How does a small protein hold on to a helical surface where oily side chains lie among charges of both signs? It has to cover the greasy patches without leaving the charges stranded. That was the problem posed by our target, the CRISPR system Cms protein Csm2 from Pectinatus.

Here was the target sequence: MAQSILDEAKQFFDKAMEMRKDRPIPALNTSKLRNFLNEVVTISNRVESLKAKRIQDNDDSNDLPQDLQNLVDFLDVKLMYQVGREENKWPRPLKKFYEAGNMAERINSAKQGIREYKRFADLMEAVVALHKYHGGSDK

And here was the starting minibinder, 64 residues long: SKRERIREILEKLARRLRRSVGFGYLDEDDRDLLYELKSLADSLADENDDIVDNARFVVRFFLS

Here is the predicted structure of the unmutated complex.
């Protein structure tokens, strides 16, 4: 069954976004989530440049070159590192985002091609939008 | 060349860091590689080069 980006983002949010107990807003810090999205977008710009050049060259290949695949892999490495540096006391909203969001698998799928990466990037933008819609903050 | 060394360091870090970063730390060898990577990227300032940009991207993750 085909699923829209927005529907998938809502499911991700429900499963993986820790909510504060004292207020119905996300516990995950806006700066941390936005910093991750900025890195996703940085790679997206490289992927879009690649796509544009291939279209100009009449090449419809979906492949990501190894250098771009390596950058996508570093998104996973960065998230793992940041989870490990998160305060080791409950709640751990970044750990939940990473583990319940199945981010390792999602990032591994995203490096498989241009279309796969674009869908991942769109998903992350939708998740950030939902985070803001529900009152996410830096506090 | 500097670019060849950058690519070599990036490949080493990709393999090495997956083993350890879940503990939230970088061992001494990984830190040395990251500082060398930073030094190489800085020495190629003003280069509009994908591999230099990749190096800066990775350094920003772990040293900023």
């Amino acid at each position: 069954m085909a699923q829209s980006i927005l529907d998938e983002a809502k499911q991700f949010f429900d499963k993986a976004m820790e909510m504060r107990k004292d207020r119905p807003i996300p516990a995950l810090n806006t700066s941390k989530l936005r910093n991750f999205l900025n890195e996703v977008v940085t790679i997206s710009n490289r992927v879009e440049s690649l796509k544009a050049k291939r279209i100009q060259d009449n090449d419809d290949s979906n492949d990501l070159p190894q250098d771009l695949q390596n950058l996508v892999d570093f998104l996973d490495v960065k998230l793992m590192y940041q989870v490990g540096r998160e305060e080791n006391k409950w709640p751990r909203p970044l750990k939940k985002f990473y583990e319940a969001g199945n981010m390792a698998e999602r990032i591994n799928s995203a490096k498989q091609g241009i279309r796969e990466y674009k869908r991942f990037a769109d998903l992350m933008e939708a998740v950030v939008a939902l985070h803001k819609y529900h009152g996410g903050s830096d506090k | 060349s500097k670019r060849e060394r950058i690519r070599e360091i990036l490949e080493k870090l990709a393999r090495r860091l997956r083993r350890s970063v879940g503990f939230g730390y970088l061992d001494e060898d990984d830190r040395d590689l990251l500082y060398e990577l930073k030094s190489l990227a800085d020495s190629l300032a003003d280069e509009n080069d994908d591999i230099v940009d990749n190096a800066r991207f990775v350094v920003r993750f772990f040293l900023s």

The binder's first and third helices lay against target Phe74 and its neighbours, with salt bridges around them and a binder loop reaching target Tyr81. Every structure and every shift in binding that I describe was computed, not measured.

## Mutant 1: L26A and F62S

This variant was predicted to bind less tightly than the starting design, which was kept. Binder Leu26, in the loop, and Phe62, in helix 3, had both rested against target Tyr81, and Phe62 also met target Phe74. Shrinking them probably removed hydrophobic cover, but the mutant could not be placed reliably on the target.

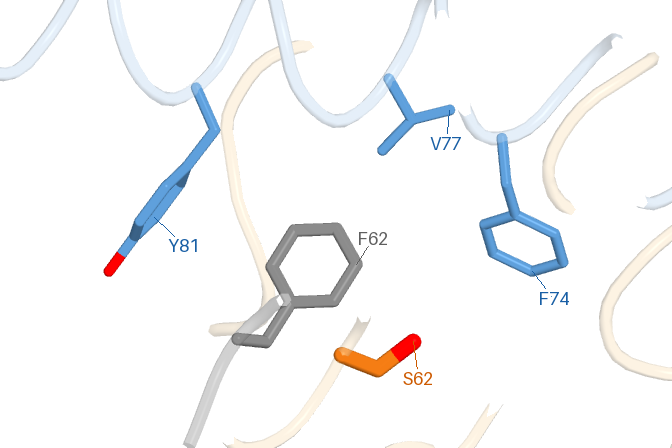
F62S beside target Phe74, Val77 and Tyr81, with the old side chain gray, the new one orange and target residues blue. Each close-up shows one of several predicted models, with close polar atoms joined by dashes; the text counts only contacts that most of the models share.

## Mutant 2: V21A and F61L

With V21A and F61L applied, modelled binding strengthened greatly, and both changes were carried forward. In helix 1, binder Ala21 kept valine's contact with target Tyr81 but lost Met80. In helix 3, Leu61 still met target Glu39, Phe74 and Lys78, and added a backbone hydrogen bond to that lysine. The smaller side chains may have let the helices settle better, though this pair alone could not apportion the credit.

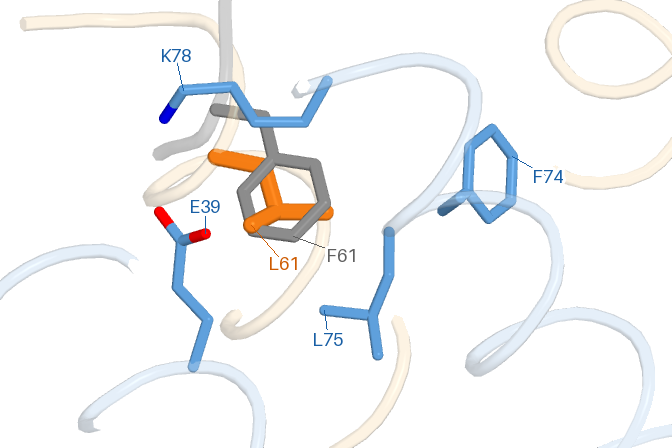
F61L beside target Glu39, Phe74, Leu75 and Lys78.

## Mutant 3: L17M

L17M, in helix 1, was expected to raise affinity, and it joined the best design so far. Leucine had touched target Phe74 and Val77, while methionine touched only Val77. The gains came elsewhere: binder Arg7 regained a salt bridge to target Asp67, Arg18 reached target Met80, and Phe62 returned to target Tyr81. Perhaps the flexible methionine gave its neighbours room to adjust.

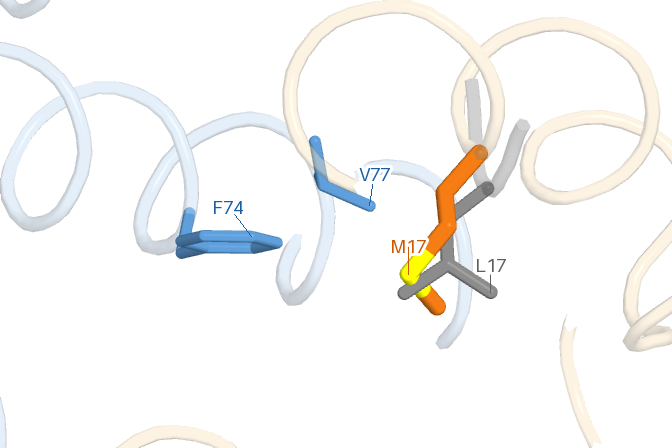
L17M beside target Phe74 and Val77.

## Mutant 4: A14M

The A14M variant was predicted to bind about as tightly as the best design so far, and was not kept. On helix 1, alanine had met target Asn70 and Phe74; methionine met Asp73, Phe74 and Val77. Binder Arg18, however, lost its hold on target Asp76, Val77 and Met80, which may have cancelled any gain.

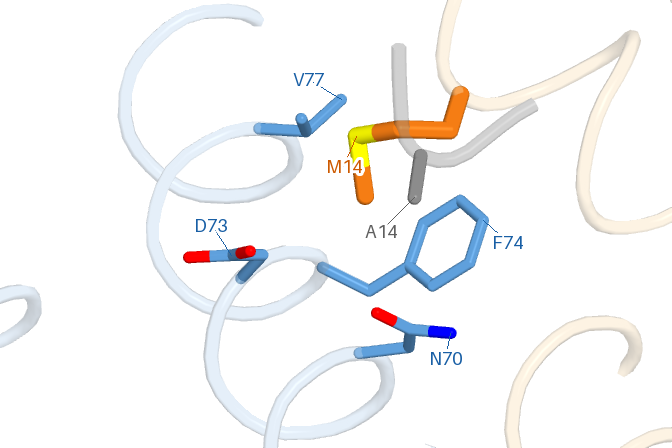
A14M beside target Asn70, Asp73, Phe74 and Val77.

## Mutant 5: S64N

With S64N, computed binding stayed essentially unchanged, so serine remained. At the binder's very end, neither polar side chain made a lasting contact with the target.

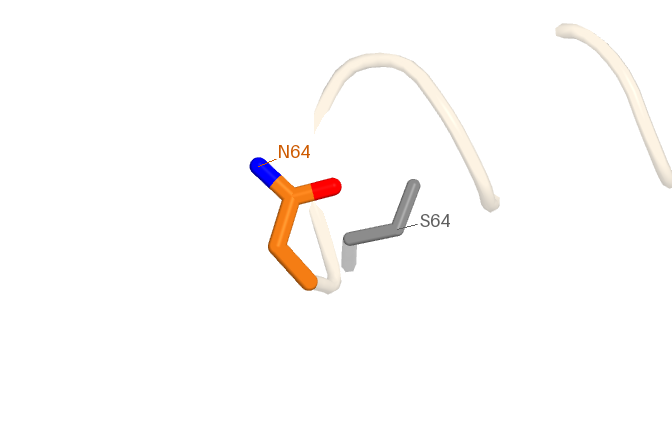
S64N, with no target residue near enough to draw.

## Mutant 6: R7A and Y25K

Together, these changes were expected to lower affinity, and were dropped. Alanine removed the salt bridge from binder helix 1 to target Asp67, while loop residue 25 only grazed target Tyr81 as either tyrosine or lysine. The lost charge pair seemed the likelier cause, but neither change was tested alone.

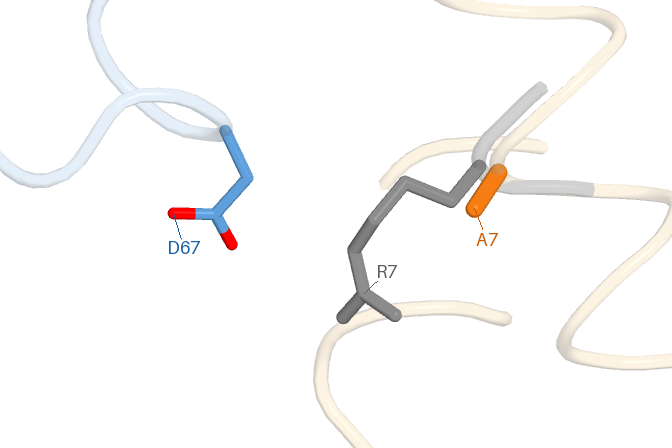
R7A beside target Asp67.

## Mutant 7: G24S

The G24S variant bound less tightly in the prediction, so glycine stayed. Binder Gly24, in the loop, had made a backbone hydrogen bond to target Arg85, whereas serine merely leaned against that arginine. Glycine allows backbone angles that other residues resist, and the bond may have depended on them.

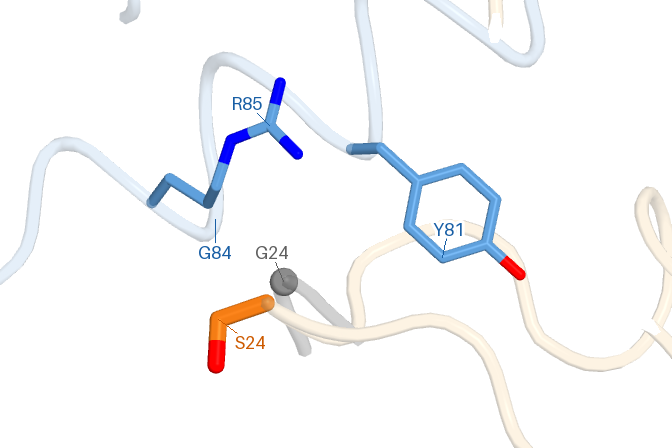
G24S beside target Tyr81, Gly84 and Arg85.

## Mutant 8: F62V

When F62V was applied, modelled binding weakened sharply. The binder's ring had nestled among target Phe74, Val77, Lys78 and Tyr81, and valine held none of them steadily, presumably for lack of reach. A new hydrogen bond from binder Ser64 to target Lys78 did not make up the difference.

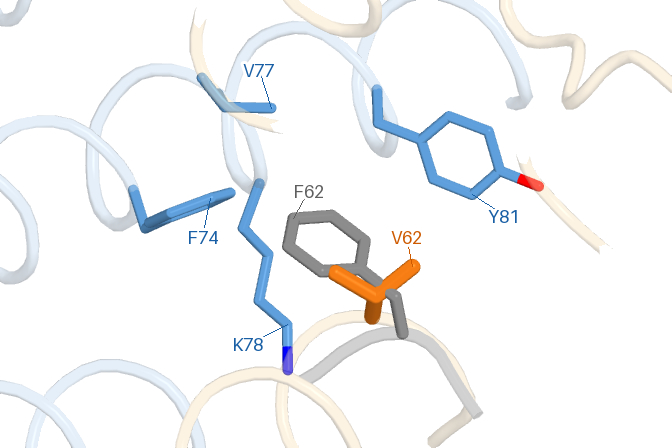
F62V beside target Phe74, Val77, Lys78 and Tyr81.

## Mutant 9: F62Y

F62Y was expected to lower affinity greatly. Tyrosine kept contact with target Phe74, Val77 and Lys78, and even hydrogen-bonded to the backbone of Phe74 and Lys78, but it lost Tyr81. Burying a hydroxyl means stripping away its water, and here that may have cost more than the new bonds repaid.

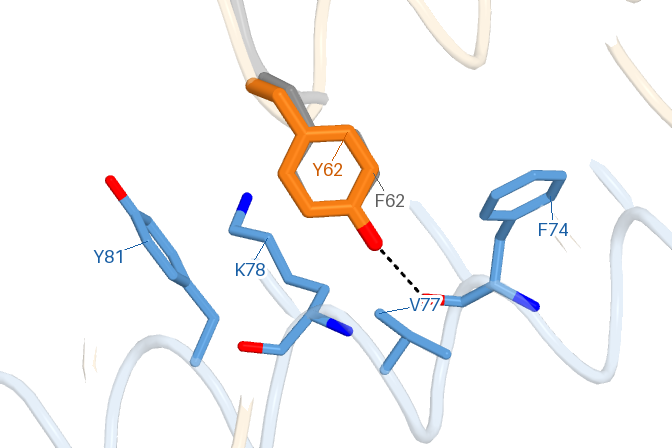
F62Y beside target Phe74, Val77, Lys78 and Tyr81.

## Mutant 10: R7I

The R7I variant was predicted to bind far less tightly than the best design so far. Isoleucine touched target Gln66 and Asp67 and made a backbone hydrogen bond to Asn70, but the salt bridge to Asp67 was gone and the binder sat differently. That charge pair may have helped to position helix 1.

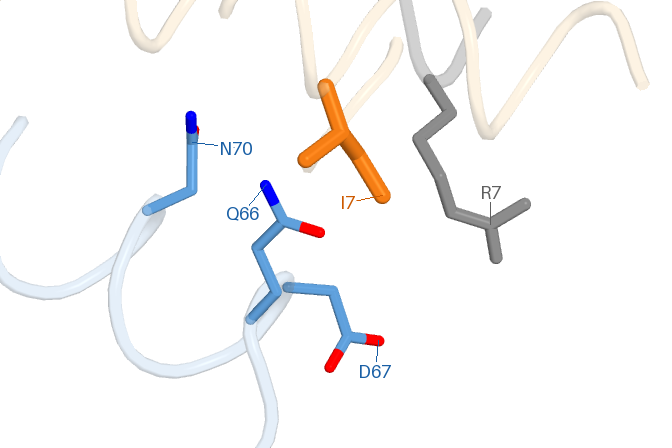
R7I beside target Gln66, Asp67 and Asn70.

## Mutant 11: L61F

When L61F restored the original residue, computed binding weakened, so leucine stayed. Phenylalanine lay against target Glu39, Phe74 and Lys78 but lacked leucine's backbone hydrogen bond to Lys78. This reversal isolated a benefit of binder Leu61, perhaps because its smaller size allowed a closer approach.

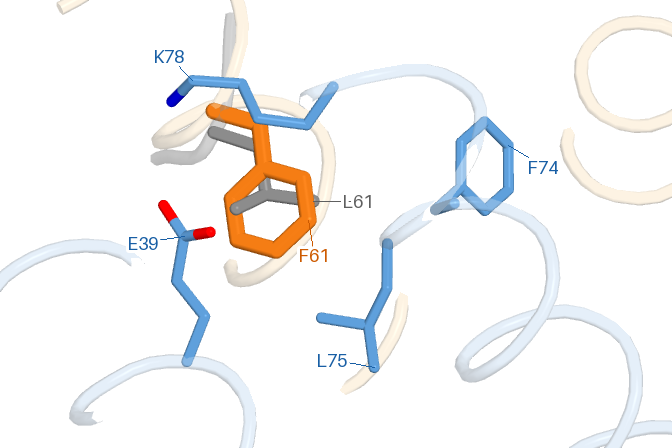
L61F beside target Glu39, Phe74, Leu75 and Lys78.

## Mutant 12: R18E

R18E, in helix 1, was expected to cut affinity severely. Arginine had formed salt bridges with target Asp73 and Asp76 while lying along Val77 and Met80. Glutamate found no stable partner, and the bridge from binder Arg7 vanished too. The target's two aspartates probably repelled the new negative charge.

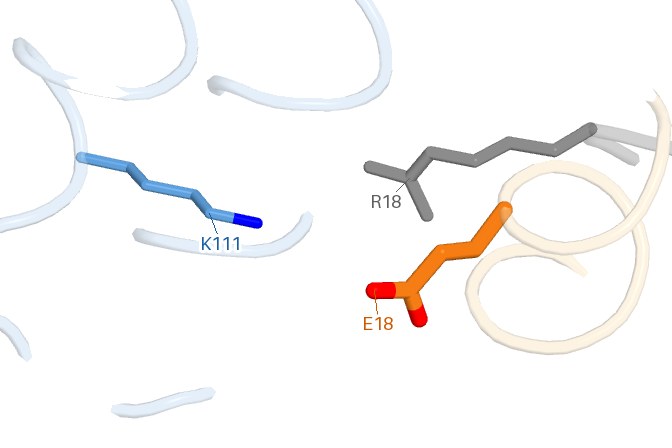
R18E beside target Lys111, with the old binder laid onto the new pose.

## Mutant 13: A21L and G24W

This variant was modelled as binding far less tightly. Binder Ala21 had touched target Met80 and Tyr81 in the best design so far, but leucine made no lasting contact. Tryptophan at binder position 24 took over those partners and gave up glycine's bond to target Arg85. Salt bridges to target Asp67 and Asp76 also broke, suggesting that the combined bulk displaced helix 1.

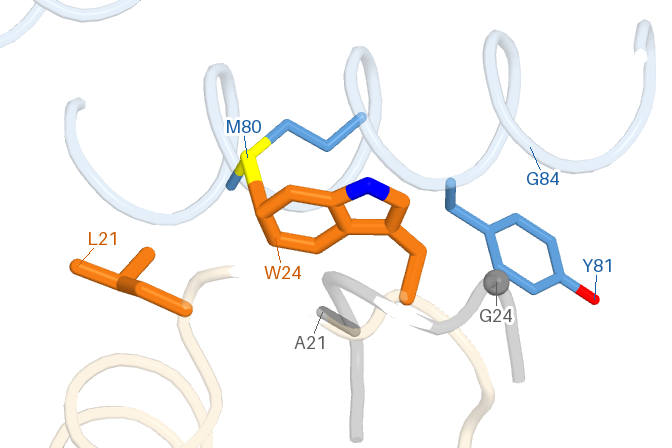
G24W and A21L beside target Met80, Tyr81 and Gly84, with the old binder laid onto the new pose.

## Mutant 14: A14D and M17L

With A14D and M17L applied, predicted binding fell steeply. The binder shifted, its Asp14 kept target Phe74 but lost Asn70, and its Leu17 lost methionine's contact with target Val77. Leucine had already fared worse than methionine there, and pressing a charge against an aromatic ring plausibly added to the cost.

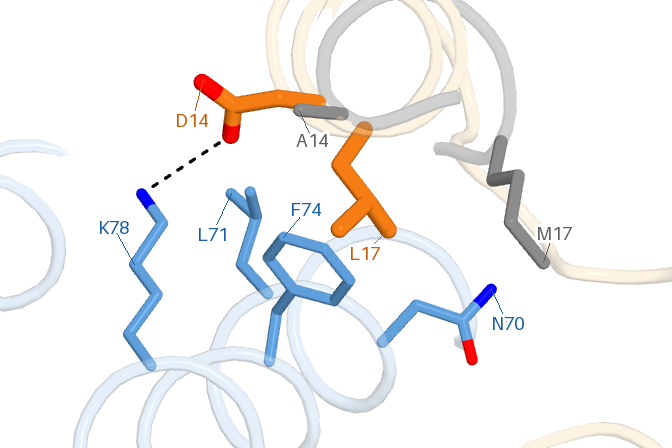
A14D and M17L beside target Asn70, Leu71, Phe74 and Lys78, with the old binder laid onto the new pose.

## Mutant 15: G24Y

G24Y was expected to reduce affinity greatly. Tyrosine lost the loop's backbone bond to target Arg85 and gained no steady contact in return. The binder moved, breaking salt bridges to target Asp67 and Asp76. As with serine and tryptophan, the loop seemed to accommodate a side chain poorly here.

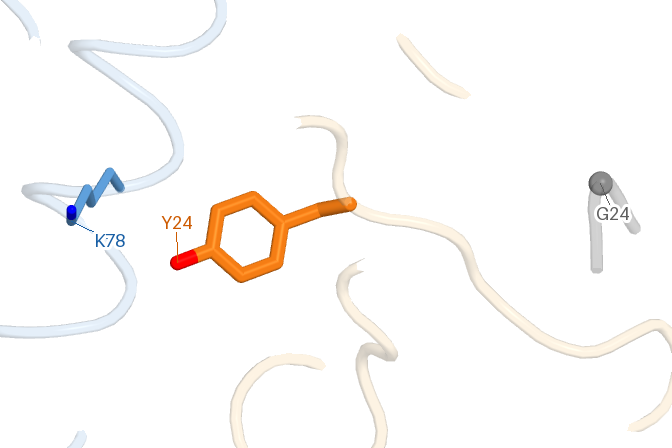
G24Y beside target Lys78, with the old binder laid onto the new pose.

## Mutant 16: A14L and N54D

This variant was predicted to bind about as tightly as the best design so far, and was not kept. Binder Leu14 added target Asp73 to alanine's contacts, but binder Arg18 lost the same partners as with A14M. In helix 3, Asp54 still touched target Leu71 and turned a hydrogen bond with target Arg46 into a salt bridge, while sitting near the like charge of target Asp67. Gains and losses may have balanced.

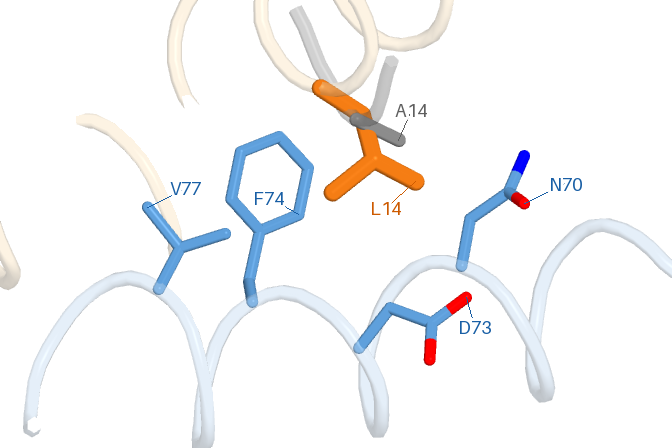
A14L beside target Asn70, Asp73, Phe74 and Val77.

## What the predictions favored

The best design overall was mutant 3, carrying L17M, V21A and F61L. It had a confidently modelled interface and was predicted to bind far better than the start.

Its sequence was: SKRERIREILEKLARRMRRSAGFGYLDEDDRDLLYELKSLADSLADENDDIVDNARFVVRLFLS

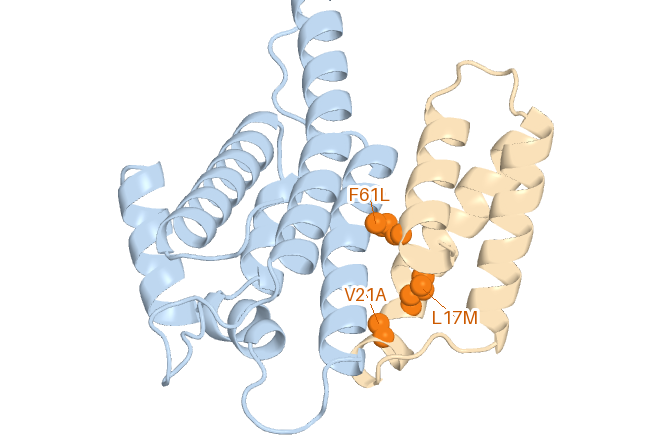
The final complex, with the target pale blue, the binder pale orange and side chains that differ from the start as orange spheres.

So what did this target want? The predictions favored a closely fitted hydrophobic centre over target Phe74, Val77 and Tyr81, with phenylalanine at binder position 62, leucine at 61 and methionine at 17. Alanine suited position 21, though it was never tested alone. Binder Leu13, Phe57 and Val58 added packing, and Asp50 paired with target Arg46, but these were never varied.

Around that centre, they favored arginines at binder positions 7 and 18, facing the target's aspartates, and glycine at 24, bonding to target Arg85. Larger hydrophobic residues at binder position 14 brought no net gain, and an acid there was suspect. Above all, the predictions argued against removing either arginine, adding a side chain at 24, or making residue 62 smaller or more polar.